# Fitting a nanobody to a peptidase C39-like domain

The surface covered by this nanobody was a stretch of beta strands bordered by loops, on a peptidase C39-like domain-containing protein from Streptosporangiaceae. One part offered aromatic and other nonpolar side chains, which met the binder's first and second complementarity-determining regions, CDR1 and CDR2. Beside it lay a more polar region, with backbone groups available for hydrogen bonding, and CDR3 reached across that.

The target sequence: MFRLAVALALAAATWIASSAPADAATSYKLNFTQQSQQYSNWCWAATGNSVAAYYGYSYSQNQFCNLAFNRGVNTSCPNNQATLGNDQTAFRQIGINPGVYVYDYLTYAAIVREIDAERPIMARIQWTSGGGHMEVIYGYDKTSSYVYWGNPWPSSTRYNWSTYSYYVSNSSFFWTHSLDYIGA

The starting nanobody: QVQLVESGGGLVQAGGSLRLSCAASGNIPRIALVGWYRQTPGSQRELVATIIWFKYGPAGNTNYVDSVKGRFTISGDNAKNTVYLQMSSLKPEDTAVYYCNLLMPTPDGISHYDYWGQGTQVTVSS

Predicted structure:
Amino acid sequence: MFRLAVALALAAATWIASSAPADAATSYKLNFTQQSQQYSNWCWAATGNSVAAYYGYSYSQNQFCNLAFNRGVNTSCPNNQATLGNDQTAFRQIGINPGVYVYDYLTYAAIVREIDAERPIMARIQWTSGGGHMEVIYGYDKTSSYVYWGNPWPSSTRYNWSTYSYYVSNSSFFWTHSLDYIGA
Amino acid sequence: QVQLVESGGGLVQAGGSLRLSCAASGNIPRIALVGWYRQTPGSQRELVATIIWFKYGPAGNTNYVDSVKGRFTISGDNAKNTVYLQMSSLKPEDTAVYYCNLLMPTPDGISHYDYWGQGTQVTVSS
């Protein structure tokens, strides 16, 4: 079933850095589709599964959730919060390099590095009002130091952008944890 | 384990100024939300101001409740692991016990720890 991923591994590995660095793009956005989360505590599943879909895998969020917890893939997965570490478990089960878990926001240079390498970044933000959320950074624009991110919350705008400094911290949230090198 | 110690409270005339300090010790996190709260007897503890604190970088965004905007300033000093509340143009209604809070996301990001200081009394006389 998951053997079709072999073709995607070739595409993912086909040389972000195989030659002299391409002229640094002023901006770049991945062909990334952000899923809307199906249940109230599944921001992690929607974002993780969107990354899996970016790499060519066709799982439902329920299946992704079950993979993250080593459950039967077609059982009913509970509507529970989870961590970037649980996303890493699902990626590992699928055959995607689970990346590196960082207890910090990333530098702008690291964002550019990841996006130029065709890798989405998973970000966990902390609401200043309490609680956390997960999003995916899928692009940048150096002209005004913008970042582009997908928000899985059903009633929120799906595709967003702001300055990097705003995404790192603002009156509503601040960026606390990251998963980079996914698929490397 | 983070310990917070507030200082700088006291009695001041209306229109006066005070600077509160919140000194943190122990396992100081890389990223935290630090806030000043105040409480009068019989009321819930109310937010006054917050600052997003980064151990290895400039302080992040600040936020203020409307009643103190333009009069109070929150700031941080990373070298001293200390957050300040500079209060000016003080009014009798600012009389309260002021508490420092540090909200620290857990390393796995699923939850957070809250740490509170013991409080410092501010009394503004007319």

All structures and changes in binding described here were computed, and none was measured. Residues are numbered sequentially along each chain, without an antibody numbering scheme. A script chose the replacements and applied them to the working design, meaning the best one found up to that point.

## CDR3 across the strands and loops

The first design carried L103E in CDR3, and we'd expect its binding to be far weaker than the starting nanobody's. The binder's L103 had rested against Q126, on a target strand. With glutamate there, the nanobody could not be placed reliably, so there were no new contacts to inspect. One plausible reading is that a charged group had to give up water in a spot with no opposite charge to compensate. Leucine stayed.

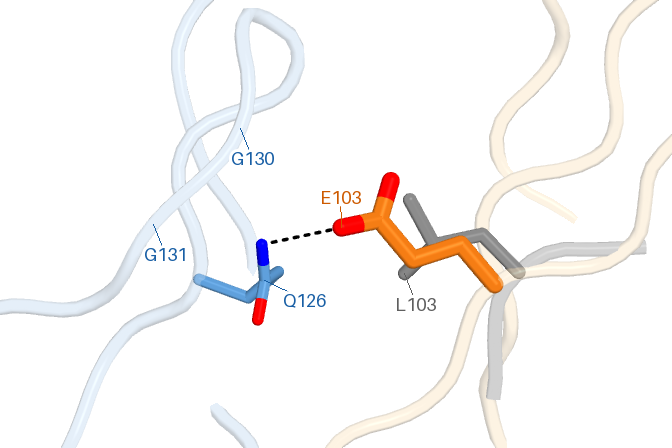
L103E beside target Q126, G130 and G131, with the old side chain in gray, the new one in orange and target residues in blue. Only one of the repeated predictions is pictured each time, with dashes for its possible hydrogen bonds; the description keeps to bonds found in a majority of the models.

Modelling P105L and G109D together, both in CDR3, suggested much poorer binding. In the working design, P105 lay against target T176 and made a backbone hydrogen bond to target Y103, while the backbone of G109 bonded to target R124. The variant gave no trustworthy complex. Proline restricts a backbone and glycine permits unusual turns, so either replacement could have upset the loop's shape. Their effects could not be separated, and neither was kept.

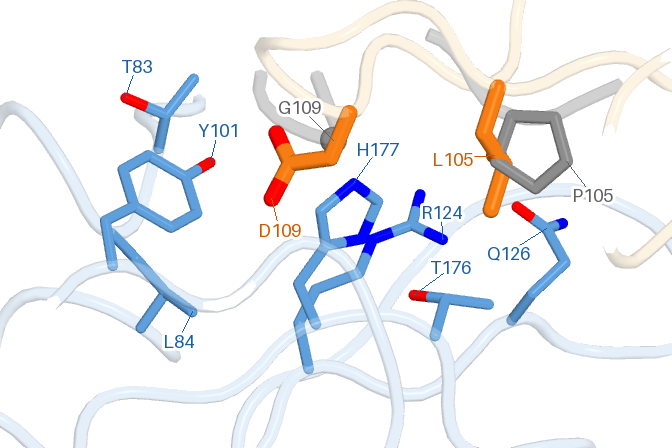
P105L and G109D, shown with target residues including T83, R124, Q126 and T176.

With I110A, farther along CDR3, the predicted interaction gained strength over the working design. The isoleucine had pressed against the target loop formed by Q81, A82 and T83. Alanine only grazed T83, and the binder's D108 also lost its packing against that residue. These lost contacts did not explain the improvement, although the bulky isoleucine may have been an awkward fit against a largely polar loop. I110A was carried forward.

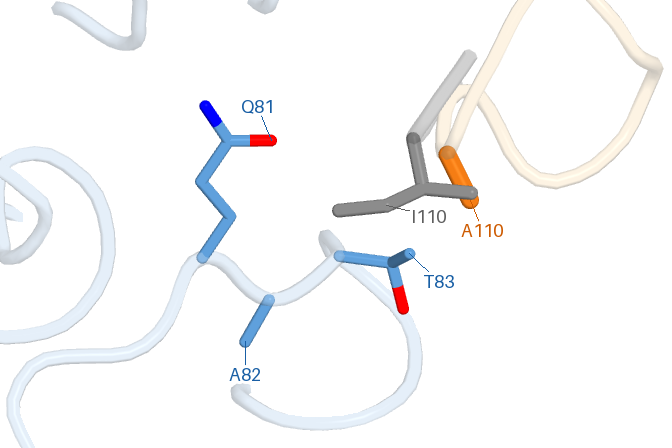
I110A next to the target loop residues Q81, A82 and T83.

P107A and G109A, applied together to the same loop, yielded a tighter predicted binder. P107 had leaned on target Y103 and made a backbone hydrogen bond to H177, whereas A107 sat against target T83. At binder position 109, the bond to target R124 gave way to backbone-to-backbone hydrogen bonds with A82 and H133, and the alanine nestled against M134.

The rest of CDR3 changed partners too. The binder's P105, T106 and D108 lost their backbone bonds to target Y103, H177 and Y101, respectively. D108 bonded to target R124 instead, P105 gained contact with target F174, and L103 settled against target Q126. The loop seemed to have found a better seat, though neither replacement could be credited alone. Both entered the working design.

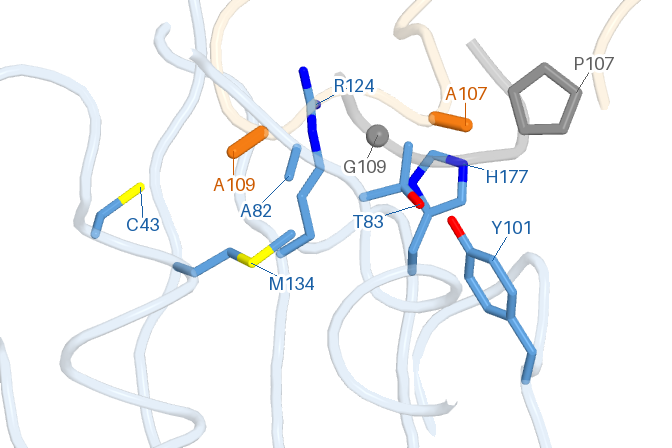
P107A and G109A, with the earlier binder laid onto the new pose, near target A82, T83, R124, M134 and H177.

## CDR2, CDR3 and the patch around target F174

For the F54R variant, altered in CDR2, binding was expected to be weaker than the working design's. Phenylalanine had fitted against target Y105, V168 and S169. Arginine kept contact with Y105, hydrogen-bonded to it and formed a salt bridge with target D104, but it left V168 and S169.

Meanwhile, the binder's R30 lost its own salt bridge to D104, and I31 lost contact with the same residue. The new ion pair thus took the place of an existing one, which probably did too little to repay the lost packing. F54 was retained.

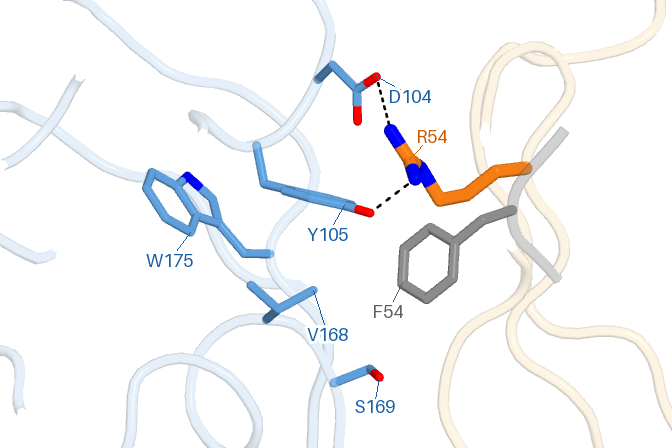
F54R among target D104, Y105, V168, S169 and W175.

The prediction for P105G with T106I, in CDR3, pointed to much poorer binding. By now P105 sat against target Q126, F174 and T176, while T106 only brushed R124 and H177. No dependable arrangement emerged for the variant. Glycine would remove both the proline's packing surface and its hold on the backbone, but the added bulk of isoleucine might also have contributed. The pair was dropped.

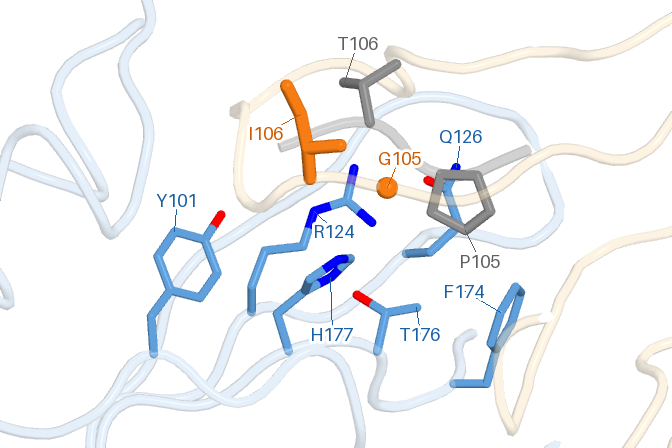
P105G and T106I, shown with target residues including R124, Q126, F174, T176 and H177.

With I52L in CDR2, the modelled interaction lost a great deal of strength against the working design. Both side chains touched target F174, so the visible differences lay elsewhere. The binder's F54 came away from target V168 and S169, and framework residue N61 stopped packing against N170. New hydrogen bonds, from N61 to the backbone of target S169 and from A110 to that of G132, did not make up the loss.

Leucine and isoleucine have the same atoms but branch at different points. That difference may have been enough to disturb how the neighboring residues met the target. Isoleucine stayed.

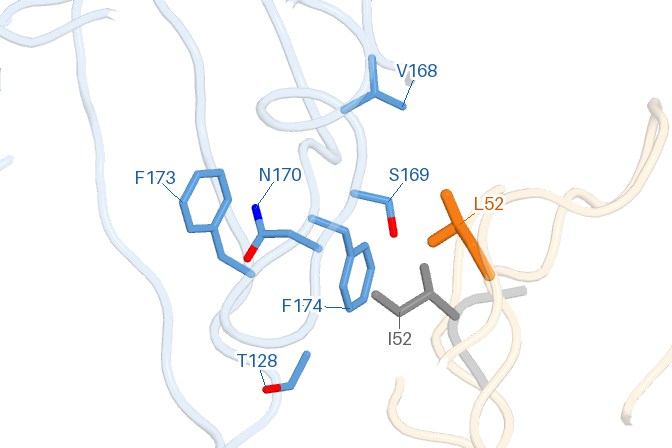
I52L with target residues including V168, S169, N170 and F174.

P105I, applied to CDR3, yielded a far looser binder in the prediction. Isoleucine reached the same target residues as proline: Q126, F174 and T176. However, the binder's L103 lost contact with Q126, and A109 lost its backbone pairing with target A82 and H133. This suggested that the proline ring helped shape the loop as well as filling space, a job that another nonpolar side chain could not take over. The replacement was set aside.

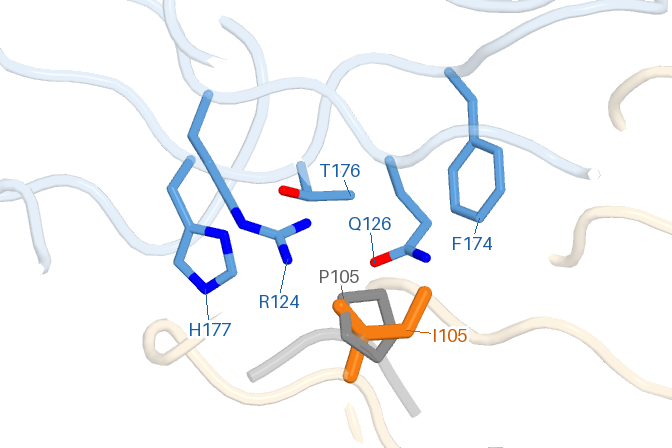
P105I against target R124, Q126, F174, T176 and H177.

For P105H, we'd expect binding to be far weaker than the working design's. Where proline had been seated on target Q126, F174 and T176, the histidine variant had no position certain enough to interpret. Histidine has a ring, but it is larger, polar and not tied back to the main chain, so it presumably supplied neither the same fit nor the same restraint. Proline remained.

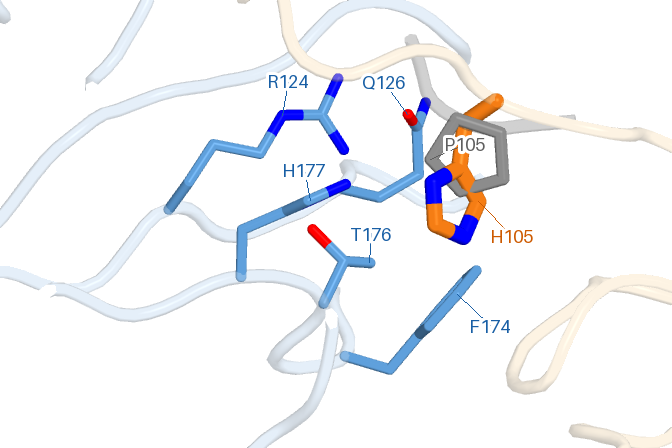
P105H shown with target Q126, F174 and T176, along with R124 and H177.

## The CDR3 tip and the aromatic patch

Modelling A110S, at the tip of CDR3, suggested essentially unchanged binding. In the working design, A110 rested against target Q81. Serine preserved that contact, hydrogen-bonded to Q81 through both backbone and side chain, and paired with the backbone of target G132. The binder's R30 also gained a bond to the backbone of target Y103. Interface hydrogen bonds replace bonds to water, which may be why these brought no clear benefit. The working design kept alanine.

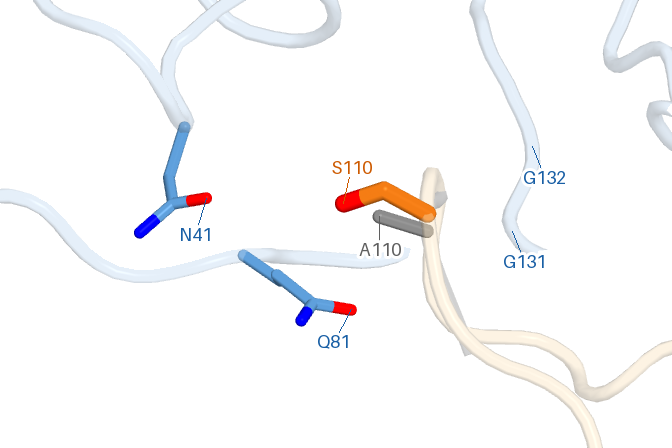
A110S near target N41, Q81, G131 and G132.

The interaction made by the neighboring A109M variant lost predicted strength against the working design. Alanine had paired its backbone with target A82 and H133 and touched M134. Methionine spread across C43, Q81, R124, G132, H133 and M134, but its backbone paired with G132 instead.

Elsewhere, the binder's L33 lost contact with target T128, L103 left Q126, and S111 lost a backbone bond to R124. The long side chain appeared to make room for itself at the expense of the wider fit, and it was not adopted.

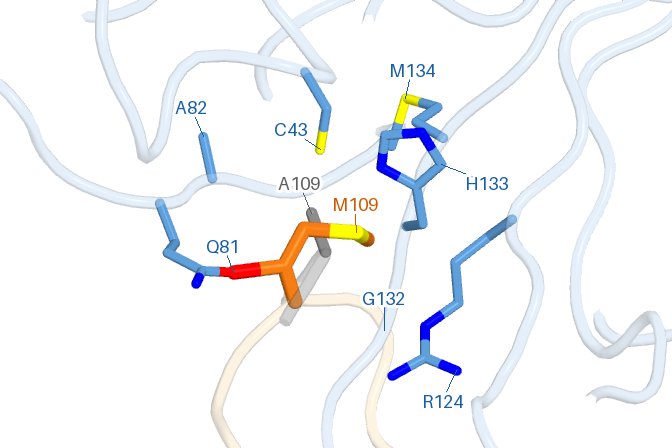
A109M among target C43, Q81, A82, R124, G132, H133 and M134.

F54W, applied to CDR2, yielded a looser predicted binder. Tryptophan held on to target Y105 but gave up the contacts that phenylalanine had made with V168 and S169. A backbone bond also appeared between the binder's A110 and target G132. Arginine had lost the same packing despite its very different chemistry, so this site probably favored the particular size and shape of a phenyl ring. F54 stayed.

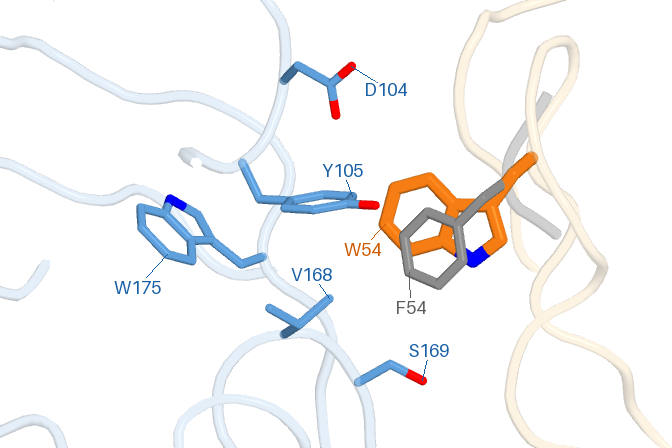
F54W beside target D104, Y105, V168, S169 and W175.

For the P105Q variant in CDR3, expected binding was far weaker than the working design's. Proline's contacts with target Q126, F174 and T176 had no counterpart to examine, because the variant could not be positioned with confidence. A flexible polar side chain had now fared as badly as isoleucine and histidine, supporting the inference that proline's compact, constrained geometry mattered. The working design was unchanged.

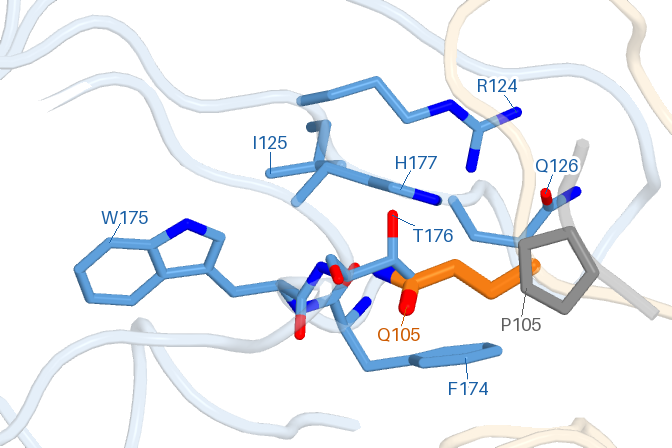
P105Q, laid onto the earlier design's pose, with target residues including Q126, F174 and T176.

Modelling A110T at the CDR3 tip suggested better binding to the target. Where alanine had simply touched target Q81, threonine hydrogen-bonded to it through backbone and side chain and paired with the backbone of G132. The binder's adjacent S111 gained a hydrogen bond to Q81 as well.

Serine had made similar bonds at position 110 without a predicted gain, so the hydroxyl alone was an unlikely explanation. Threonine's extra methyl group may have steadied the local geometry and helped S111 engage, without the full bulk of the original isoleucine. A110T joined the working design.

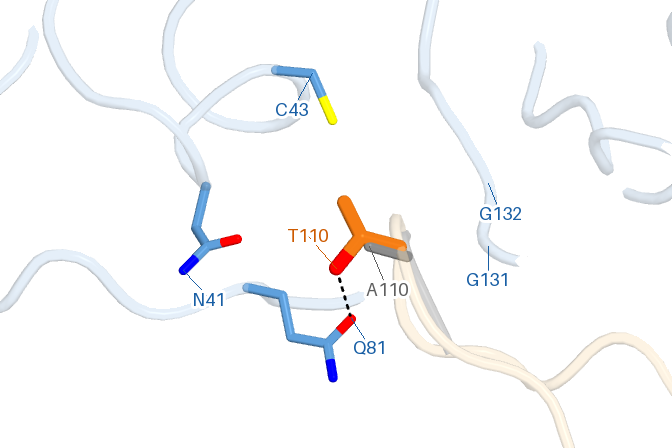
A110T with target N41, C43, Q81, G131 and G132.

## CDR1 against the target strands

With I31V in CDR1, the predicted interaction kept about the strength of the working design. Isoleucine had contacted target D104, F174 and T176. Valine, shorter by a carbon, retained F174 and T176 but no longer reached D104, while the binder's R30 came to lie against target Y103. These small changes either balanced out or mattered little, and the replacement was not carried forward.

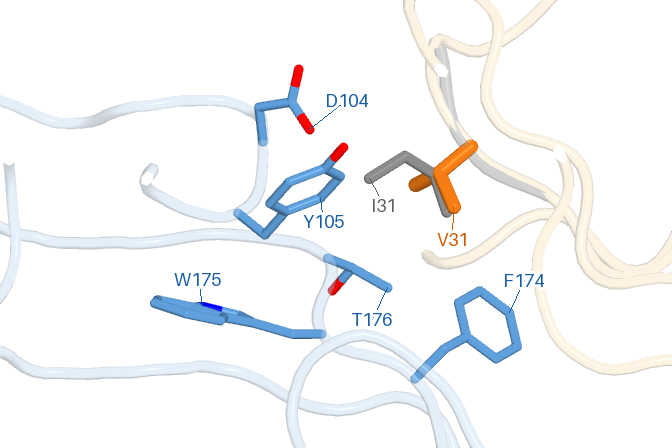
I31V near target D104, Y105, F174, W175 and T176.

I31A, a deeper cut at the same position, yielded a tighter binder in the prediction. Of the isoleucine's target partners, alanine kept only F174. The binder's R30 gained contact with target Y103, as it had with valine, and this time F54 also reached target F174. Trimming position 31 to a methyl group may have let the aromatic rings come together in a way that valine did not allow. I31A was kept.

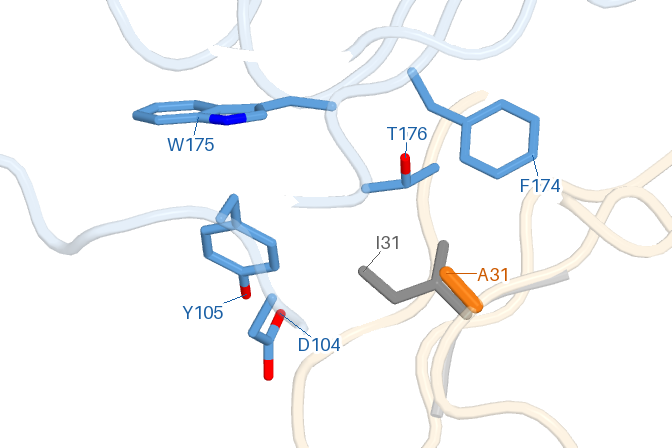
I31A shown with target D104, Y105, F174, W175 and T176.

For L33D, also in CDR1, we'd expect binding to be far weaker than the working design's. Leucine had covered target T128 and F174, and no reliable bound arrangement was found with aspartate. A short, charged side chain would be a poor partner for the phenyl ring and costly to shield from water, which likely accounted for the result. Leucine was retained.

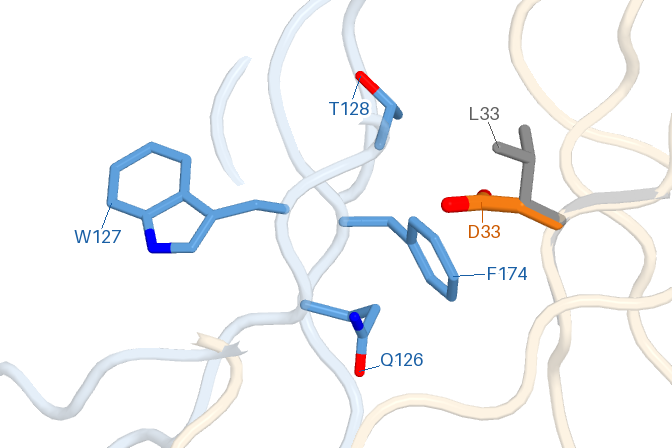
L33D beside target Q126, W127, T128 and F174.

## The whole interface

The best design overall carried I31A, P107A, G109A and I110T, the last reached by way of alanine. Its predicted binding was far better than the starting nanobody's, and its interface was modelled with confidence.

The final sequence: QVQLVESGGGLVQAGGSLRLSCAASGNIPRAALVGWYRQTPGSQRELVATIIWFKYGPAGNTNYVDSVKGRFTISGDNAKNTVYLQMSSLKPEDTAVYYCNLLMPTADATSHYDYWGQGTQVTVSS

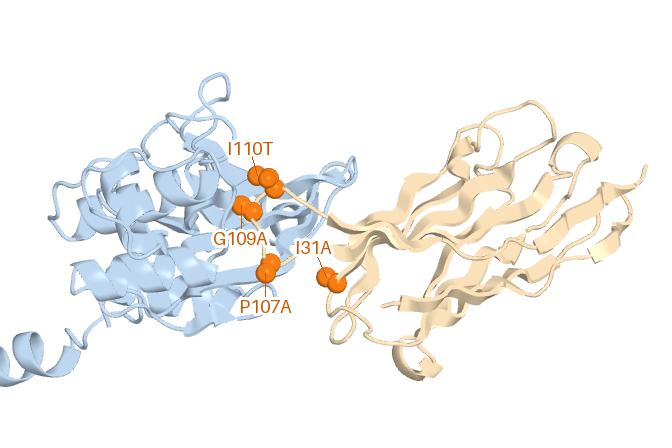
The whole final complex, with the target in pale blue, the binder in pale orange and side chains that differ from the start as orange spheres.

The predictions favored a closely fitted nonpolar cluster around target F174, built from the binder's A31, L33, I52, F54 and P105. Position 31 did best when small, whereas 33 preferred leucine to aspartate, 52 preferred isoleucine to leucine, and 54 preferred phenylalanine to arginine or tryptophan. Every design that removed P105 was predicted to bind far worse. Nearby, leucine at binder position 103 suited target Q126.

At the CDR3 tip, the predictions favored compact residues that let the binder's backbone pair with target A82, G132 and H133. That meant alanines at 107 and 109, which were introduced only as a pair, and threonine at 110 to hydrogen-bond with target Q81. The changes to avoid were acidic side chains at binder positions 33 and 103, a long side chain at 109, and loss of the proline at 105. New local contacts tended to bring no predicted benefit when they came at the cost of F54's packing or the backbone pairing of A109.